# Antibody Fv mutations at the surface of a bacterial CBS domain protein

The binder, an antibody Fv, covers a patch of a bacterial CBS domain-containing protein where a helix face meets several loops. Exposed hydrophobic side chains lie there among lysines and acidic residues.

Target sequence: MKTLKELIKDKPFHFVKSGMTVIEVAKFMGLHNIGAVPVLEQSETLKLSGIFSERDLLRRCIAADMDLEKTIVDSVMTKKVILIEAHDSPEYCMQIMKQENIRHIPVIEGKDLIGIVSMRDLMLYDIILKEEKIELLNSYIQFNG

Starting design: VH: DVQLQESGPSLVKPSQTLSLTCSVTGDSVTSNFWSWIRKFPGNRLEYMGYVDHEGRIYYNPSLKSRISITRDTSKNQYYLDLNSVTTEDTATYYCANQHPHYWGQGTLVTVSA VL: DIVLTQSPATLSVTPGNSVSLSCRASQSVYPFLHWYQQKSHESPRLLIKFAMMLASGIPSRFSGSGSGTDFTLSINSVETEDFGMYFCQQSLSDPYTFGGGTKLEIK

Modelled complex:
Amino acid sequence: MKTLKELIKDKPFHFVKSGMTVIEVAKFMGLHNIGAVPVLEQSETLKLSGIFSERDLLRRCIAADMDLEKTIVDSVMTKKVILIEAHDSPEYCMQIMKQENIRHIPVIEGKDLIGIVSMRDLMLYDIILKEEKIELLNSYIQFNG
Amino acid sequence: DVQLQESGPSLVKPSQTLSLTCSVTGDSVTSNFWSWIRKFPGNRLEYMGYVDHEGRIYYNPSLKSRISITRDTSKNQYYLDLNSVTTEDTATYYCANQHPHYWGQGTLVTVSA
Amino acid sequence: DIVLTQSPATLSVTPGNSVSLSCRASQSVYPFLHWYQQKSHESPRLLIKFAMMLASGIPSRFSGSGSGTDFTLSINSVETEDFGMYFCQQSLSDPYTFGGGTKLEIK
Repeated sequence: MKTLKELIKDKPFHFVKSGMTVIEVAKFMGLHNIGAVPVLEQSETLKLSGIFSERDLLRRCIAADMDLEKTIVDSVMTKKVILIEAHDSPEYCMQIMKQENIRHIPVIEGKDLIGIVSMRDLMLYDIILKEEKIELLNSYIQFNG
Repeated sequence: DVQLQESGPSLVKPSQTLSLTCSVTGDSVTSNFWSWIRKFPGNRLEYMGYVDHEGRIYYNPSLKSRISITRDTSKNQYYLDLNSVTTEDTATYYCANQHPHYWGQGTLVTVSA
Repeated sequence: DIVLTQSPATLSVTPGNSVSLSCRASQSVYPFLHWYQQKSHESPRLLIKFAMMLASGIPSRFSGSGSGTDFTLSINSVETEDFGMYFCQQSLSDPYTFGGGTKLEIK
């Protein structure tokens, strides 16, 4: 796993559409157990309009005492979305998340949105690499012992 | 608590423009997506188009040369104009919100000479 | 355009029995598939949104299922007020389209 495309290849790609209400999007996020979801334009597939997160729900909807059944996601989502390329490395992605103080980044390949990578995805990847390194070192020790 | 009400003529002559008004209460025309849908005799439904919260307009391509959707934020209304109608445009016309949760009661428009 | 094919065109049922109505899409639309009921002289009424979410105020005897191209509306123990027309509608791609409908009638 050297690219973001490889890291997310088995992860279901969940998205919502412009014009959906906050409560519909929140229920969708709960159903799929996801912390953020890309919002695509109403009339087009795969064209990104914004990103909506649990942080947005808490800060812009609940704390602002908004009517979740009437408010459309477009009015409360993050519109200036940081993107990353499918061929970029997980390490570079983690650096961007740290610099921008974000936990989720949509992944593109050319003009196509192919998924979203989370900080949790990156942490699990790092754990797997460290476990593989430990196994390799243990195998070397036993072989030379 | 969102209510939509269609208004306009029930009879239109061929080649004329069909013009309908949707009055919205309980929500703002700038806070949601607002659409027009029609039902033909024989129970066929057609999604005609919509105006989004920013005022952008989307039309069904089959109607694009003839359809106009506009809104008036001061009256909290949005409008349908369908040009050059024929008897095949006879239908019940509904205004509705996005993913229609709320539908108007519908207005039958007959196109005949 | 995405074509939605509903079957059967007419379904006769004795109240108390359960039924399933089919909607097949010409391409994958999950989860952007919705179900409506329309009784004579009434506006359409949303029953199921996003394939399986029960709309507010709709009795639990209604349920939706399916994925990809094949979707089902199920009515457990049909009641006399359930007779009427049922439509599916996709909201994945412009223009949004409706199915041709299934008429549910008393046997």

Every structure and outcome here is a computational prediction, and none comes from an experiment. Binder residues are marked VH or VL and numbered sequentially along each chain. Each step is compared with the working design, the best so far.

## 1. VH E54S and VL L92V

VH E54, in CDR-H2, forms a salt bridge with target K79. VL L92, in CDR-L3, rests on target F15 and hydrogen-bonds through its backbone to K17. Predicted binding after VH E54S and VL L92V is far worse than that of the working design. The variant has no reliable pose. Serine removes the charge and valine has less reach, so either could be responsible.

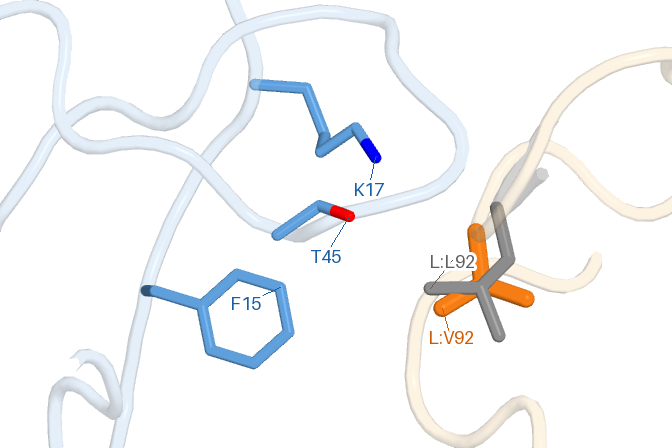
VL L92V beside target F15, K17 and T45, with the old side chain gray, the new one orange and target residues blue. In every panel, a dashed line is a polar contact in that particular model; the description keeps to bonds found in a majority of the models.

## 2. VH H53L and VL F50R

VH H53 lies against target I72 and D74, while VL F50, in CDR-L2, covers target M20 and E24. Once VH H53L and VL F50R are introduced, the modeled interaction weakens sharply. Again no dependable pose emerges. Both sites lose a ring, and arginine may suit the greasy methionine poorly despite the nearby glutamate.

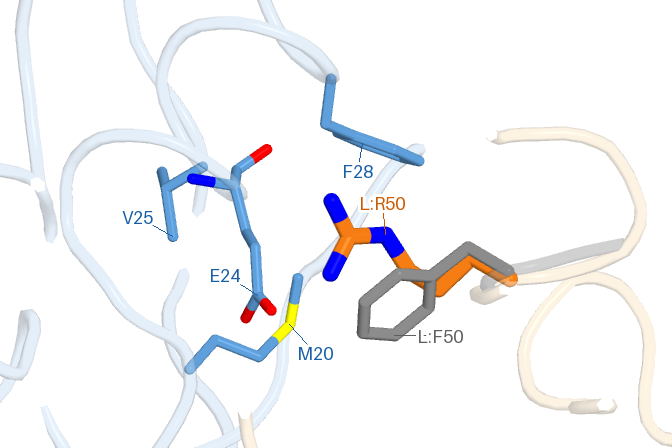
VL F50R, laid onto the earlier design's pose, with target M20, E24, V25 and F28.

## 3. VH I57T and VL P31Y

VH I57 has no lasting target contact, and VL P31, in CDR-L1, sits against target F28. The modeled complex suggests that VH I57T with VL P31Y tightens binding, and both enter the working design. VL Y31 keeps the F28 contact, while VL Y30 gains one with target F15 and VL F32 with target V16. VH T57 stays off the interface. A better fit of CDR-L1 to this hydrophobic surface is the likelier explanation, although neither mutation is tested alone.

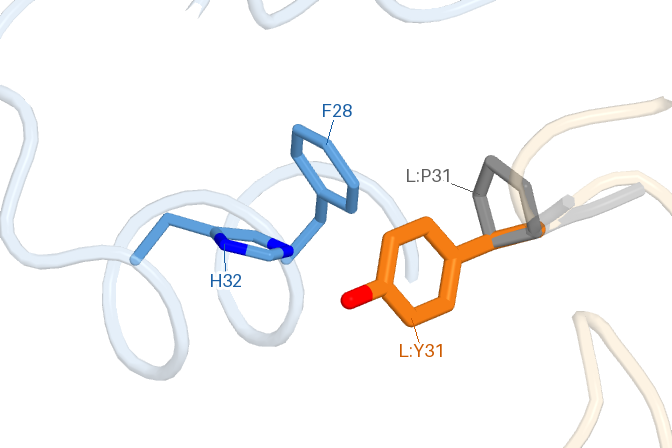
VL P31Y with target F28 and H32.

## 4. VL D94N/P95V

In CDR-L3, VL D94 grazes target Q42 and S43, and VL P95 makes no consistent contact. Against the working design, VL D94N/P95V likely ties on binding and is not kept. VL N94 settles against Q42 and S43 and hydrogen-bonds to their backbone, while VL V95 brushes target E44. The new bonds may merely replace bonds to water.

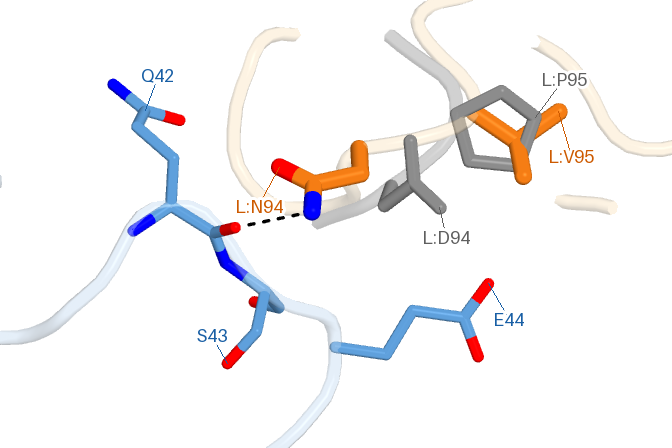
VL D94N/P95V with target Q42, S43 and E44.

## 5. VH S31R and VL K49H

VH S31, in CDR-H1, skims target K70 and I72. The framework residue VL K49 lies against target E24 and forms a salt bridge with it. Predicted binding after VH S31R and VL K49H is on par with that of the working design, which stands. VH R31 only grazes I72. VL H49 stays against E24 and hydrogen-bonds to it, suggesting that a polar donor can substitute for the ion pair.

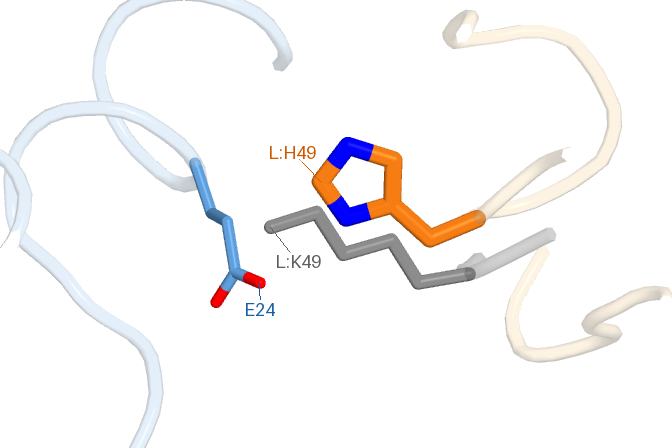
VL K49H with target E24.

## 6. VH S31H/R56L

VH S31 sits at the fringe near target K70 and I72, and VH R56, in CDR-H2, forms a salt bridge with target E41. Once VH S31H/R56L is introduced, the computed interaction weakens, and the pair is dropped. VH H31 remains marginal, but VL and VH gain nothing to offset the departure of VH L56 from the target. The lost salt bridge is the more plausible cause.

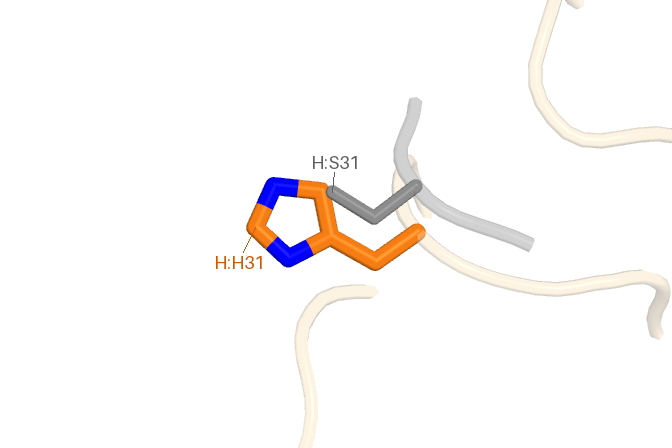
VH S31H, with no target residue close enough to be drawn.

## 7. VH S31Y and VL S93D

VH S31 has only glancing contact with target K70 and I72, as does VL S93 with target K17. The modeled complex suggests that VH S31Y with VL S93D leaves binding about the same, so neither is kept. VH Y31 grazes I72, and VL D93 grazes K17 and T45 without forming a salt bridge. The VL S91 backbone gains a hydrogen bond to K17, while VH F33 loses I72. Both mutated sites seem too peripheral to matter much.

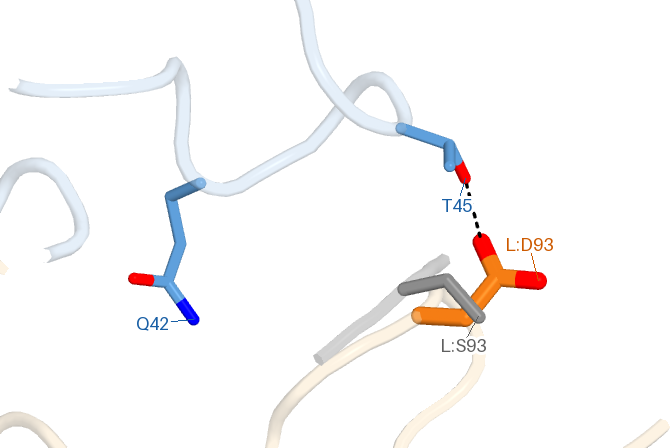
VL S93D with target Q42 and T45.

## 8. VH F33T and VL F50W

VH F33, in CDR-H1, lies across target S18, G19 and I72, and VL F50 rests on target M20 and E24. Against the working design, VH F33T with VL F50W likely loses on binding by a wide margin. VH T33 gives up those contacts to lean on and hydrogen-bond with target Q42, while VL W50 keeps its partners. VL S91 gains a backbone bond to target K17, and VL Y96 stops packing against Q42. Threonine is probably too small to replace the ring, though the tryptophan may also cost something.

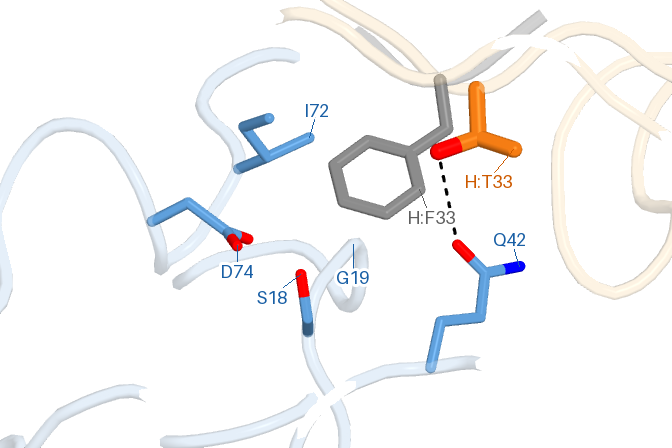
VH F33T with target S18, G19, Q42, I72 and D74.

## 9. VH S31D/Y50F

VH S31 borders target K70 and I72, and VH Y50, in CDR-H2, lies against target Q42. Predicted binding after VH S31D/Y50F matches that of the working design, which is retained. VH D31 only brushes I72. VH F50 keeps the Q42 contact, and VH Y58 takes over from VL Y96 in packing there. The VH Y50 hydroxyl appears dispensable.

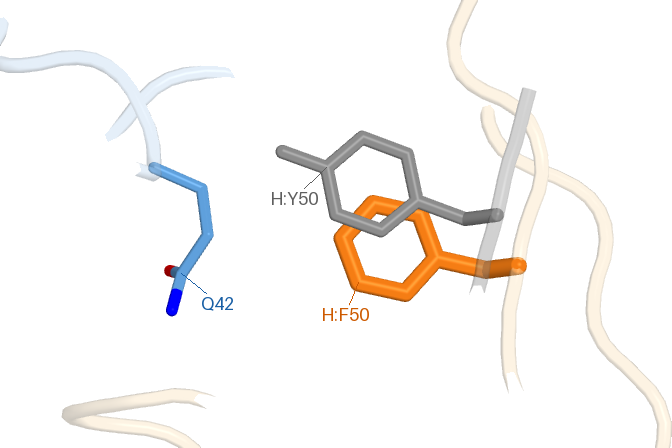
VH Y50F with target Q42.

## 10. VH F33Y and VL Y30H

VH F33 covers target S18, G19 and I72, and VL Y30 rests on target F15. Once VH F33Y and VL Y30H are introduced, the modeled interaction persists essentially unaltered, and the pair is set aside. VH Y33 keeps these contacts and adds packing and a hydrogen bond with target D74. VL H30 stays on F15. Retaining a flat ring of similar size at each site probably preserves the fit.

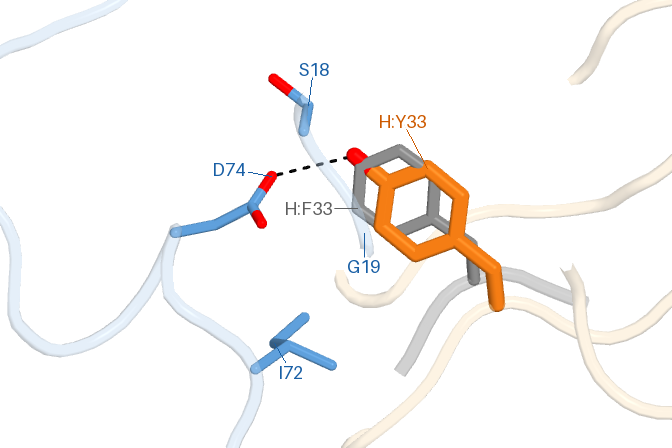
VH F33Y with target S18, G19, I72 and D74.

## 11. VH H99Y and VL S91E

VH H99, in CDR-H3, contacts target M20, and VL S91 lightly touches target K17. The modeled complex suggests that VH H99Y with VL S91E loosens binding. VH Y99 spreads over target G19, M20 and E24, and VL E91 bonds to K17 through its backbone, but VH F33 loses target I72. The larger side chains may crowd the interface, or the glutamate may be buried without a charge partner.

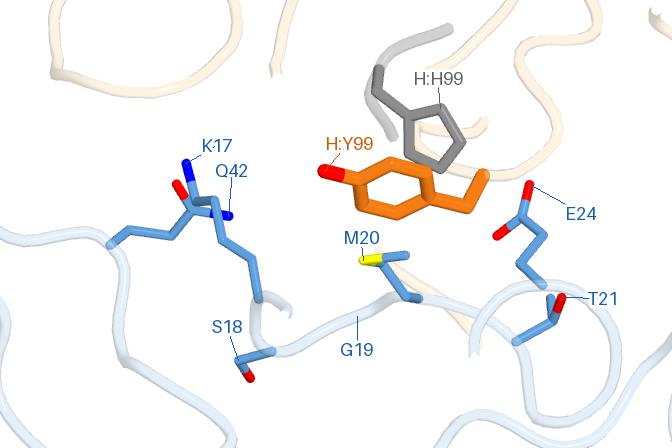
VH H99Y, with the old binder laid onto the new pose, among target residues including G19, M20 and E24.

## 12. VH F33W and VL F50W

The starting contacts are VH F33 on target S18, G19 and I72, and VL F50 on target M20 and E24. Against the working design, VH F33W with VL F50W likely loses on binding. VH W33 retains S18 and G19 but exchanges I72 for Q42, and VL W50 keeps its partners. The loss is smaller than in step 8, which shares VL F50W, so tryptophan is predicted to serve better than threonine at VH 33. Either bulky indole could explain the remaining deficit.

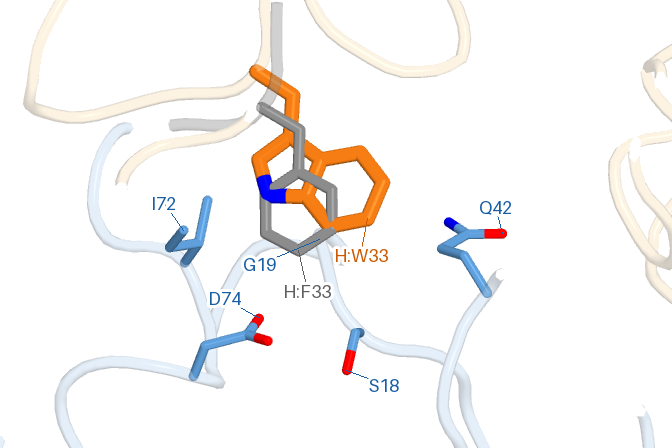
VH F33W with target S18, G19, Q42, I72 and D74.

## 13. VH F33L and VL L92E

VH F33 spans target S18, G19 and I72, while VL L92 meets target F15 and bonds to K17 through its backbone. Predicted binding after VH F33L and VL L92E is far worse than that of the working design. The model cannot place the variant reliably. Leucine lacks the flat aromatic face, and glutamate would put a charge beside F15, so both may contribute.

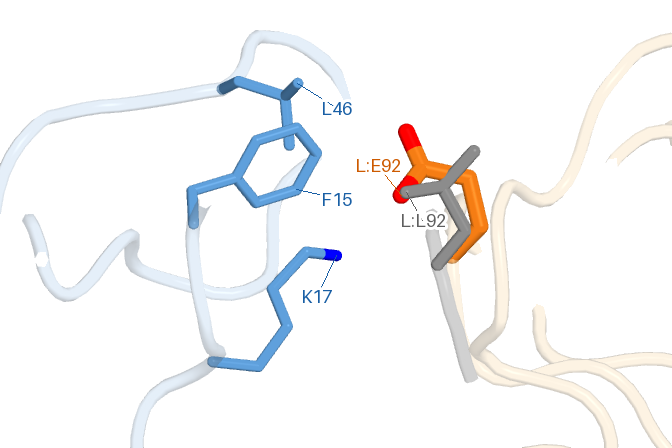
VL L92E with target F15, K17 and L46.

## 14. VL Y30F/F32Y

In CDR-L1, VL Y30 contacts target F15, and VL F32 lies along target F15, V16 and K17. Once VL Y30F/F32Y is introduced, the computed interaction weakens greatly. Both rings keep their partners, and VL Y32 adds hydrogen bonds to the backbone of F15 and V16. VH Q98 gains a hydrogen bond to target Q42 and VL D94 packs against S43, while VL Y96 loses its packing on Q42. These contacts do not explain so large a loss.

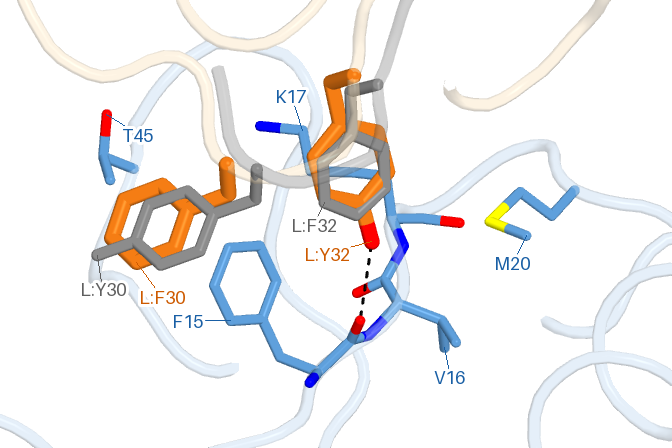
VL Y30F/F32Y with target F15, V16, K17, M20 and T45.

## 15. VL L54R/L92F

VL L54, in CDR-L2, has no persistent target contact. VL L92 rests on target F15, with its backbone bonded to K17. The modeled complex suggests that VL L54R/L92F tightens binding, and both join the working design. VL F92 keeps these interactions and also packs against K17, while VL R54 stays clear of the target. A larger nonpolar surface at VL 92 plausibly helps, consistent with the losses involving valine and glutamate, though no variant isolates it.

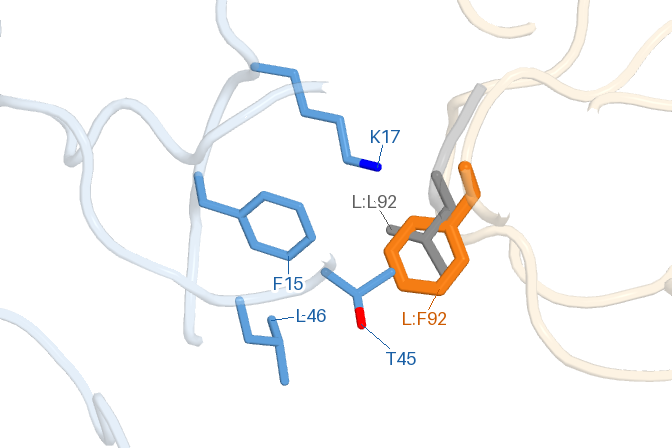
VL L92F with target F15, K17, T45 and L46.

## 16. VH Y50R and VL M53F

VH Y50 now only grazes target Q42, and VL M53, in CDR-L2, lies along target E24, K27 and F28. Against the working design, VH Y50R with VL M53F likely ties on binding and is not adopted. VH R50 remains marginal. VL F53 shifts to target L31, and VL S93 gains contact with target E44. Trading one patch of the helix for another appears roughly neutral.

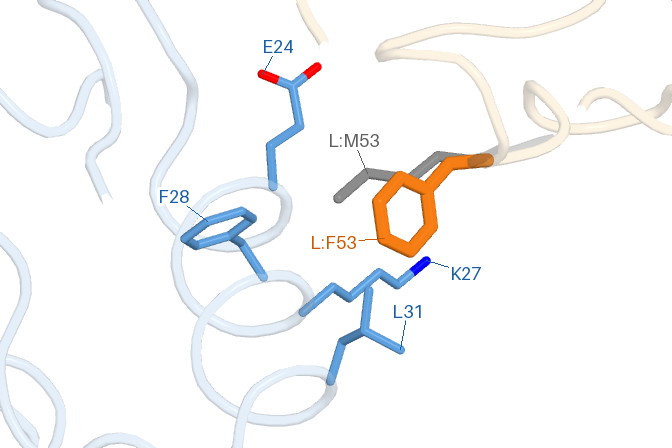
VL M53F with target E24, K27, F28 and L31.

## Final design and target preferences

The best design, from step 15, carries VH I57T and VL P31Y/L54R/L92F. It is predicted to bind better than the starting design, with moderate confidence in the interface.

Final design: VH: DVQLQESGPSLVKPSQTLSLTCSVTGDSVTSNFWSWIRKFPGNRLEYMGYVDHEGRTYYNPSLKSRISITRDTSKNQYYLDLNSVTTEDTATYYCANQHPHYWGQGTLVTVSA VL: DIVLTQSPATLSVTPGNSVSLSCRASQSVYYFLHWYQQKSHESPRLLIKFAMMRASGIPSRFSGSGSGTDFTLSINSVETEDFGMYFCQQSFSDPYTFGGGTKLEIK

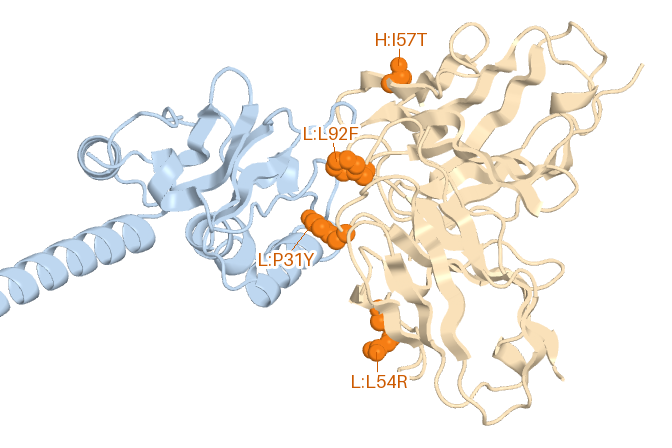
The final complex, with the target pale blue, the binder pale orange and side chains that differ from the start as orange spheres.

The predictions favor aromatic coverage of target F15, V16, K17 and F28, supplied by VL Y30, Y31, F32 and F92. In the final model, VL Y31 also hydrogen-bonds to the target F15 backbone. They favor phenylalanine or tyrosine at VH 33 over target S18, G19 and I72, with VH H53 beside I72 and D74, and retention of VL F50 and VH H99 on target M20. Target E24 suits polar donors, here VH H101 and lysine or histidine at VL 49. Because mutations come in pairs, most single-residue preferences remain inferences.

The predictions disfavor variants with nonaromatic residues at VH 33, valine or glutamate at VL 92, arginine or tryptophan at VL 50, or the VL Y30F/F32Y pair. Removing the charge at VH E54 or R56 also accompanies losses. VH 31 and VH 50 appear fairly tolerant, and extra hydrogen bonds do not by themselves signal stronger predicted binding.